User: How does this nanobody sit on its target, a bacterial DUF4160 domain-containing protein?

Target: MPTVLRIGPYRFFFYSNENAEPAHIHIQREKMLAKFWLKPVALASSTRFAPEELRKLEQLVVENRDTFLEAWNGYFSS

Starting nanobody: QVQLQESGGGLVQAGGSLRLSCAASGYTGIFDQTGWYRQAPGKEREFVAAIFGNGFAIFADSVKGRFTISRDNAKNTVYLQMNSLKPEDTAVYYCAADEEVGDGNIDYWGQGTQVTVSS

Predicted starting complex, target first:
């Protein structure tokens, strides 16, 4: 589950064995987890994040969508 | 004991180049990801570039086309080649590496190297 990048307390990553799924990104802070789809950006699931924080995370995903897609496509290509 | 050590920072004129190194000790494999972050005075640390274990690299928009990243497995070292430097690139540069351990991960950070770009 390689890290793509870190912003503040958040780790953005994907699992190495999820290449059959649509492009997405996982976010972790402490014990809190979220998953967002990237095409288009939408919350897929979350654990322990409050709704207010999930809106902040969605904004971060939108702002970094192209980087996350580059990482997804480059890591899972071939 | 895994340790990361940055080197190669210094003072350079705008338009110049520097090559930063991130050498790992106490680690026998290839990290899942090694990245570079930078922090200028009064600003938050920001992402610069990263290289994955399979060799694919990603870059922040502000450095695309000017910076490249590579890995030398024999030396257990990741390089950040910084070309066409601008005063805005002035910062302390940190490397960070990510290792999968069981169901989680461990990340390692270096202590940083100063890059100063004068006009």

Reply: Every structure and effect on binding described here comes from computation, not experiment. Numbering is sequential along each chain.

In the nanobody's CDR2, F52, N54, F56 and I58 cover a helical target patch of E70, A71, G74 and Y75. CDR1 meets the target's N-terminal stretch, while CDR3 engages that stretch and the strand arginines R6 and R11. Framework Y37, F47 and K64 reach target R6, L5 and E70, respectively.

User: What happens with F56I in the nanobody?

Reply: F56 rests against target E70 and G74. Isoleucine is expected to reduce affinity sharply, and the candidate has no reliable pose. A branched side chain may cover the surface at a helical glycine less well than a flat ring.

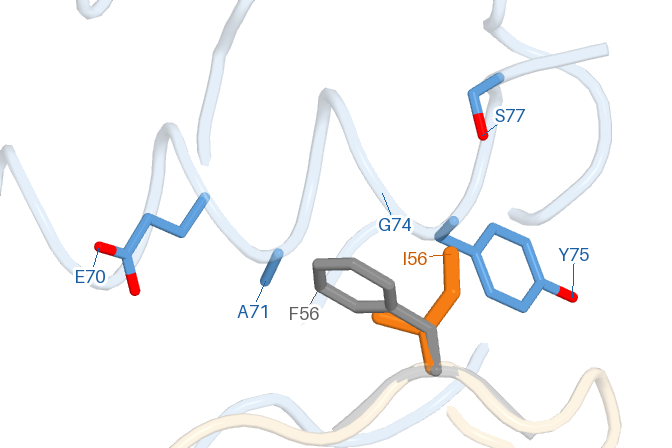
F56I overlaid on the earlier pose, with the old side chain gray, the new one orange and target E70, A71, G74 and Y75 blue. Throughout, dashed lines are the polar contacts of just the one model drawn; a bond that most other predictions lack is treated as absent in the text.

User: And F52I?

Reply: F52 nestles among target P2, V4, A71 and Y75. The change is computed to be strongly unfavorable. No dependable pose emerges, but isoleucine is probably too small to span the N-terminal stretch and the helix.

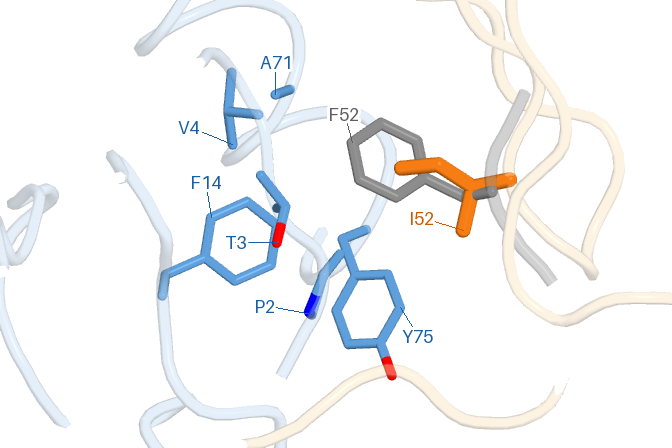
F52I among target P2, V4, A71 and Y75.

User: What about D98Q in CDR3?

Reply: D98 hydrogen-bonds to target T3 and forms a salt bridge with R6. Glutamine is expected to reduce affinity greatly. Its placement is uncertain, though losing a negative charge beside arginine is a plausible cause.

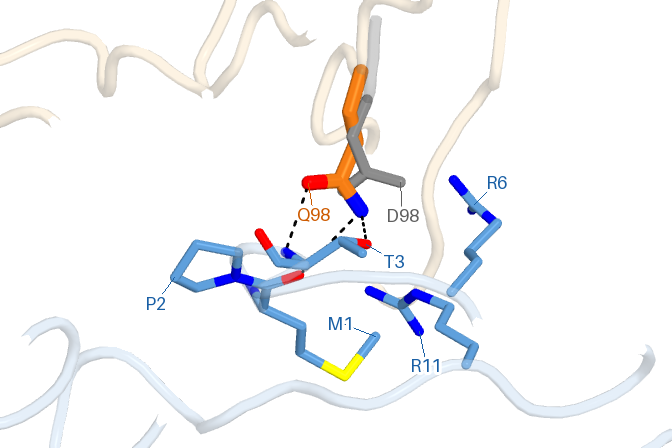
D98Q near target T3, R6 and R11.

User: How does D98N fare with G104D?

Reply: D98 holds target T3 and R6, while CDR3's G104 only grazes target M1. The pair is computed to be unfavorable, with no clear binding pose. An acid at 104 apparently cannot replace the one at 98, though neither change is isolated.

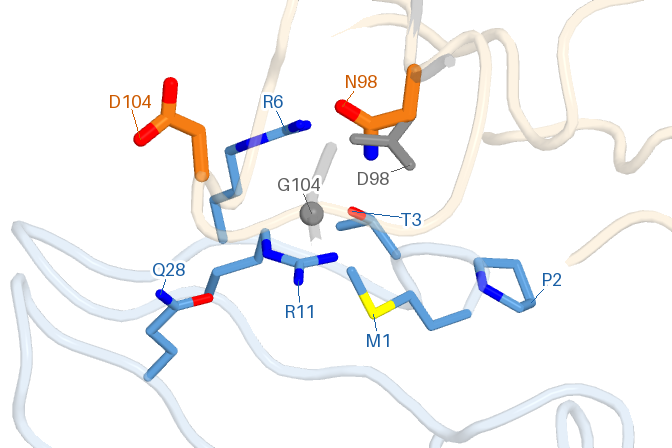
D98N and G104D overlaid on the earlier pose, near target M1, T3, R6 and R11.

User: What does D107E do?

Reply: D107 in CDR3 forms a salt bridge with target R6. Glutamate is expected to enhance affinity, and this candidate becomes the current lead. E107 keeps the bridge and also lies against R6, probably helped by its extra methylene.

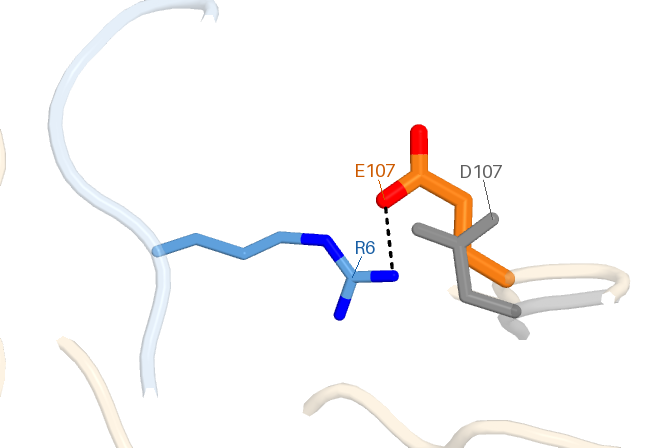
D107E beside target R6.

User: From that lead, what about D32L with E107D?

Reply: D32 in CDR1 now only brushes target P2, and E107 pairs with target R6. Together the changes are computed to be unfavorable. L32 packs against P2 and D107 still engages R6, but nanobody D98 and N105 lose polar links to target R11. Undoing the glutamate probably contributes; leucine's own effect is unclear.

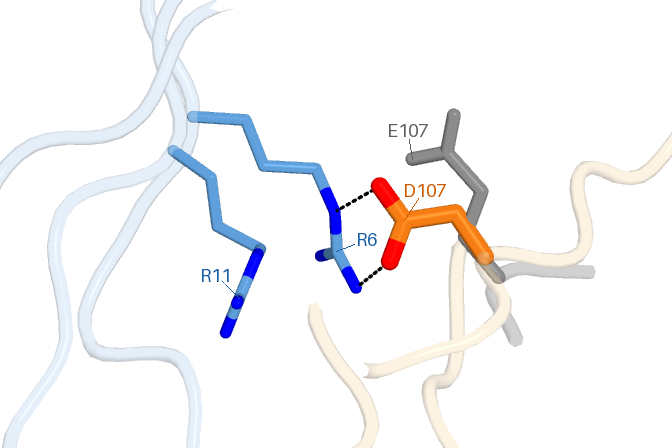
E107D with target R6 and R11.

User: How about F52Y?

Reply: F52 sits between target P2, V4, A71 and Y75. Adding a hydroxyl is expected to reduce affinity substantially. The candidate cannot be placed with confidence; this largely nonpolar site may lack room or a partner for the hydroxyl.

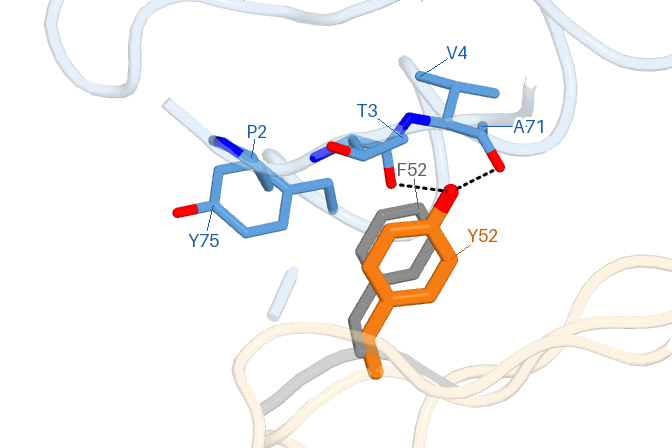
F52Y among target P2, V4, A71 and Y75.

User: And D32W together with N54V?

Reply: D32 skims target P2, and N54 leans on target Y75. This candidate is computed to be highly unfavorable. W32 reaches P2 and Y75, V54 scarcely meets target S78, and nanobody F52 loses contact with target A71 and Y75. Disturbed CDR2 packing may be the cost, from either change or both.

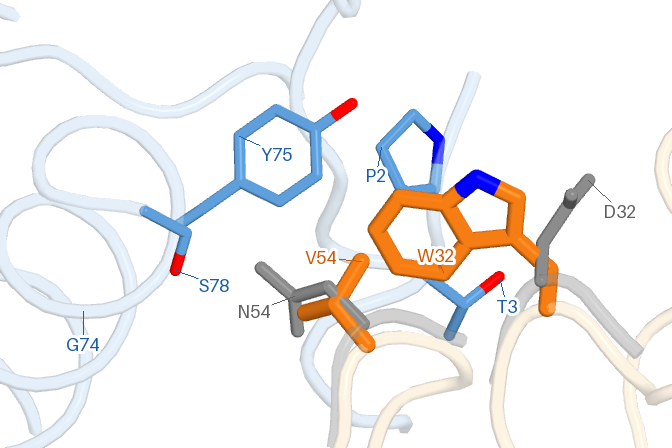
D32W and N54V near target P2, Y75 and S78.

User: What does F56I do with E107 present?

Reply: F56 still covers target E70 and G74. Isoleucine is again expected to reduce affinity sharply. There is no trustworthy pose, and the repeat suggests that E107 cannot compensate for the missing ring.

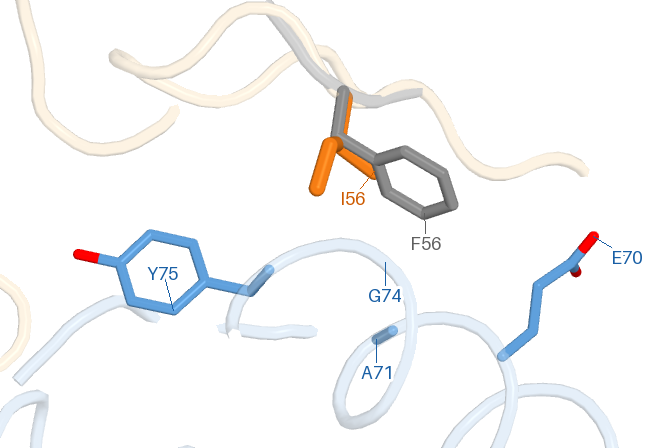
F56I overlaid on the earlier pose, beside target E70, A71, G74 and Y75.

User: What about N105H plus E107D?

Reply: N105 in CDR3 hydrogen-bonds to target R11, while E107 lies along target R6. The combination is computed to be unfavorable. H105 touches R11 without the hydrogen bond, and D107 keeps its salt bridge without the packing. Either loss could matter.

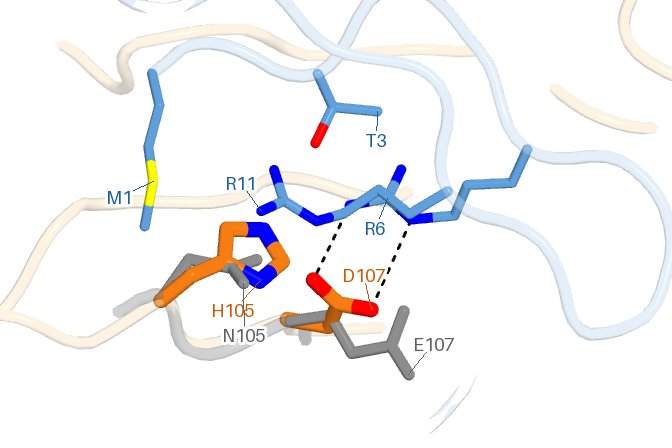
N105H and E107D with target R6 and R11.

User: And Q33R with G104S?

Reply: Q33 in CDR1 hydrogen-bonds to the backbone of target T3 and V4; G104 hardly reaches target M1. These changes are expected to reduce affinity greatly. Without a reliable pose, contacts cannot show which is responsible.

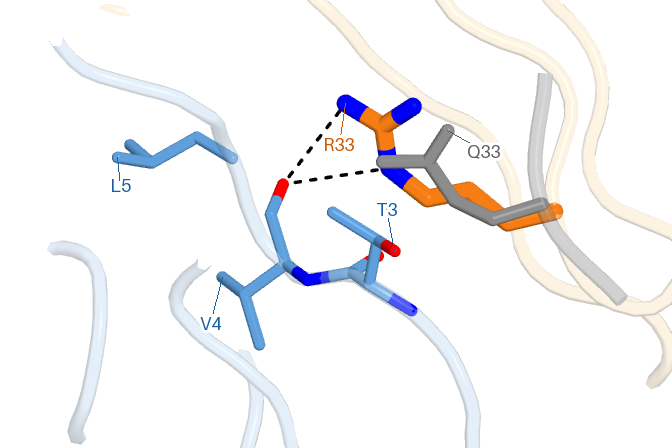
Q33R near target T3, V4 and L5.

User: How does D98E compare?

Reply: In the current lead, D98 hydrogen-bonds to target T3 and bridges to both R6 and R11. Glutamate is computed to be strongly unfavorable. It keeps those links, but nanobody N54 loses its packing against target Y75, and N105 its hydrogen bond to R11. The extra length may shift the surrounding interface.

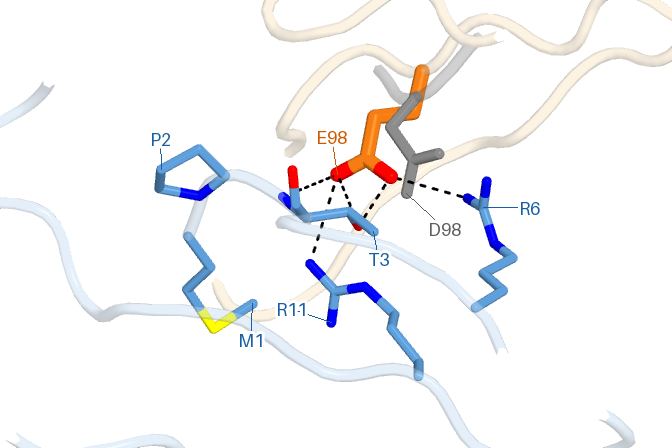
D98E with target T3, R6 and R11.

User: What does Q33R do alone?

Reply: Q33 holds the target backbone at T3 and V4. Arginine by itself is expected to reduce affinity markedly. It retains those hydrogen bonds and adds packing against V4, so its contacts do not explain the result. A bulky positive group may sit poorly near the target's arginines.

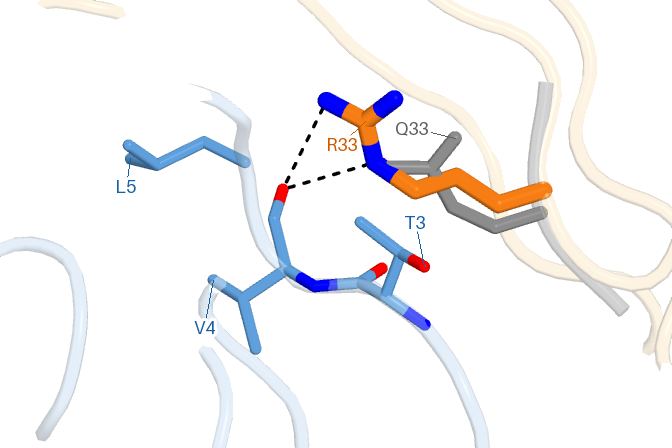
Q33R beside target T3, V4 and L5.

User: And F56Y?

Reply: F56 lies over target E70 and G74. Tyrosine is computed to be unfavorable, though less so than isoleucine. It keeps both contacts and adds a hydrogen bond to E70's backbone, which may not repay the cost of stripping water from the hydroxyl.

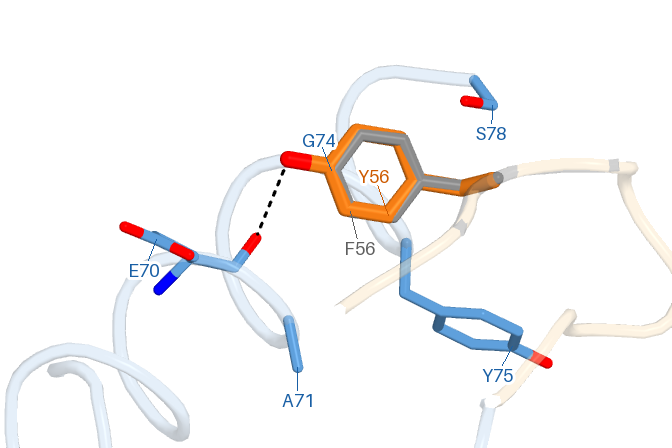
F56Y against target E70, A71, G74 and Y75.

User: What happens with A50G and G104R?

Reply: A50 in CDR2 has only marginal contact with target V4, as G104 does with target M1. The pair is expected to enhance affinity greatly, and both join E107 in the current lead. G50 makes no consistent target contact, R104 only grazes M1, and nanobody D98 loses its bridge to target R11. The contacts do not explain the gain, and neither change can be credited alone.

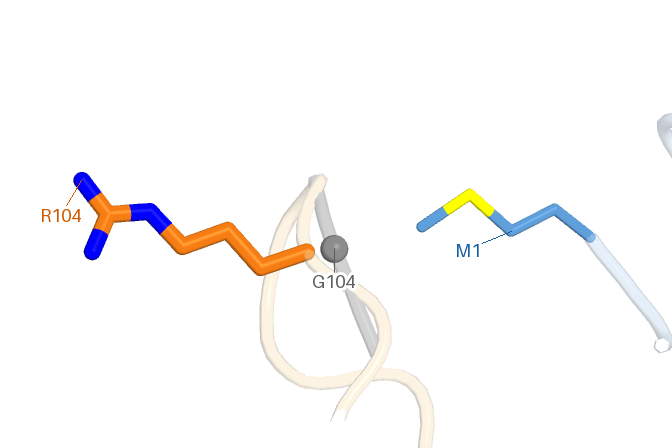
G104R near target M1.

User: On that background, what about Q33T?

Reply: Q33 bonds to the backbone of target T3 and V4. Threonine is computed to be favorable and is carried into the current lead. It keeps the T3 bond and packing but gives up the V4 bond. Nanobody D32 gains a hydrogen bond to target M1's backbone, and D98 packs against T3, so a compact residue may let neighbors settle closer.

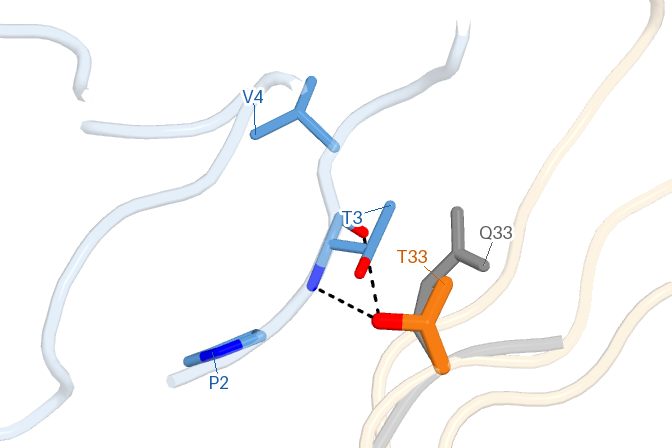
Q33T with target P2, T3 and V4.

User: How does N105W fare?

Reply: N105 rests against target R11 and hydrogen-bonds to it. Tryptophan is expected to reduce affinity steeply. It touches target M1, R11 and Q28 but lacks that bond, while nanobody D32, F52 and N54 lose contacts with target M1, F14 and Y75, respectively. Both the missing bond and the bulk may contribute.

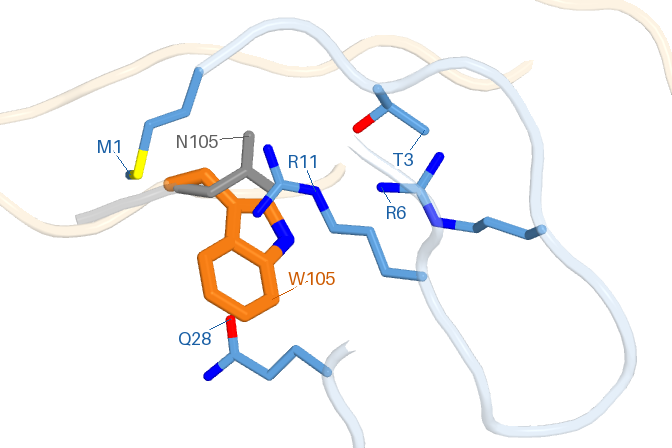
N105W among target M1, R11 and Q28.

User: And F56Q?

Reply: F56 spans target E70 and G74. Glutamine is computed to be very unfavorable. Only the G74 contact survives, suggesting that a flexible polar chain substitutes poorly for the ring.

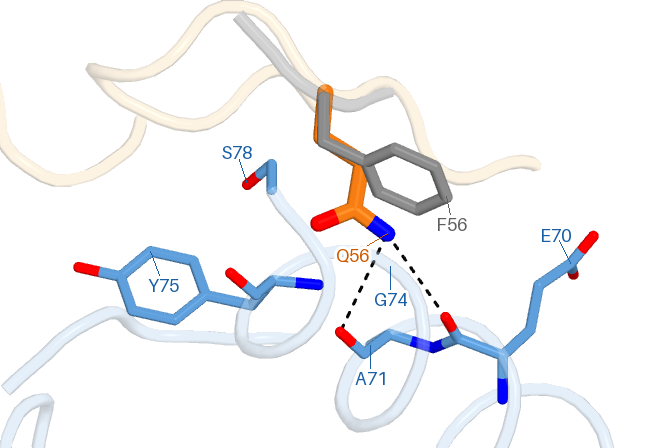
F56Q beside target E70, A71, G74 and Y75.

User: What about F56L with R104Q?

Reply: F56 covers target E70 and G74, while R104 brushes target M1. This candidate is expected to reduce affinity by a wide margin. L56 contacts target A71, G74 and Y75, Q104 stays peripheral, and nanobody D32 and N54 lose hydrogen bonds to the target backbone. Losing the ring is a likely cause, but R104Q may contribute.

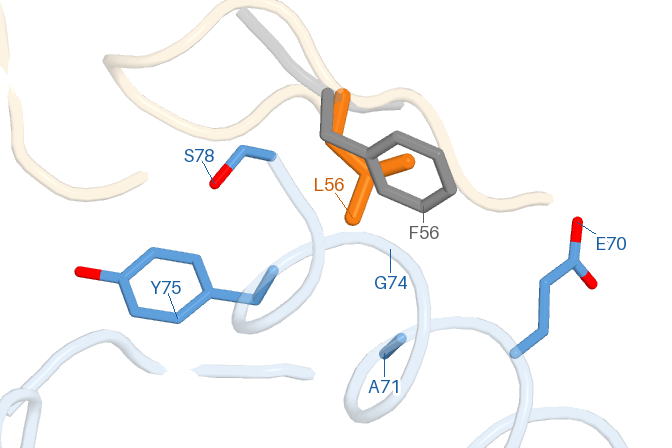
F56L near target E70, A71, G74 and Y75.

User: Which candidate ranks highest overall?

Reply: The one carrying Q33T, A50G, G104R and D107E: QVQLQESGGGLVQAGGSLRLSCAASGYTGIFDTTGWYRQAPGKEREFVAGIFGNGFAIFADSVKGRFTISRDNAKNTVYLQMNSLKPEDTAVYYCAADEEVGDRNIEYWGQGTQVTVSS

Together these changes are expected to enhance affinity greatly over the start, and the interface is predicted with confidence.

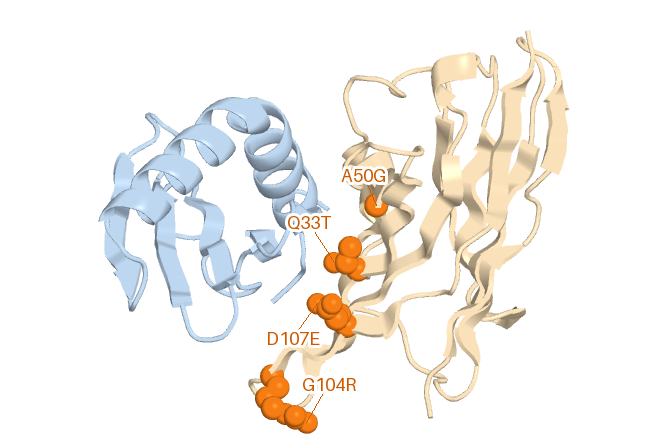
The whole complex, with the target pale blue, the nanobody pale orange and side chains that differ from the start as orange spheres.

User: What does this target want from a binder?

Reply: The predictions favor phenylalanine at nanobody positions 52 and 56, one spanning the target's N-terminal stretch and helix, the other covering E70 and G74. Nanobody N54 and I58 complete that patch. For target R6, they favor a short acid at nanobody position 98 and a longer one at 107, with N105 hydrogen-bonding to target R11. A compact polar T33 suits the target backbone at T3, and nanobody G50 and R104 are favored as a pair despite little direct contact.

On the nanobody, they disfavor replacing either phenylalanine, even with tyrosine, neutralizing or lengthening D98, and placing arginine at 33 or tryptophan at 105. Added contacts alone do not ensure higher predicted affinity.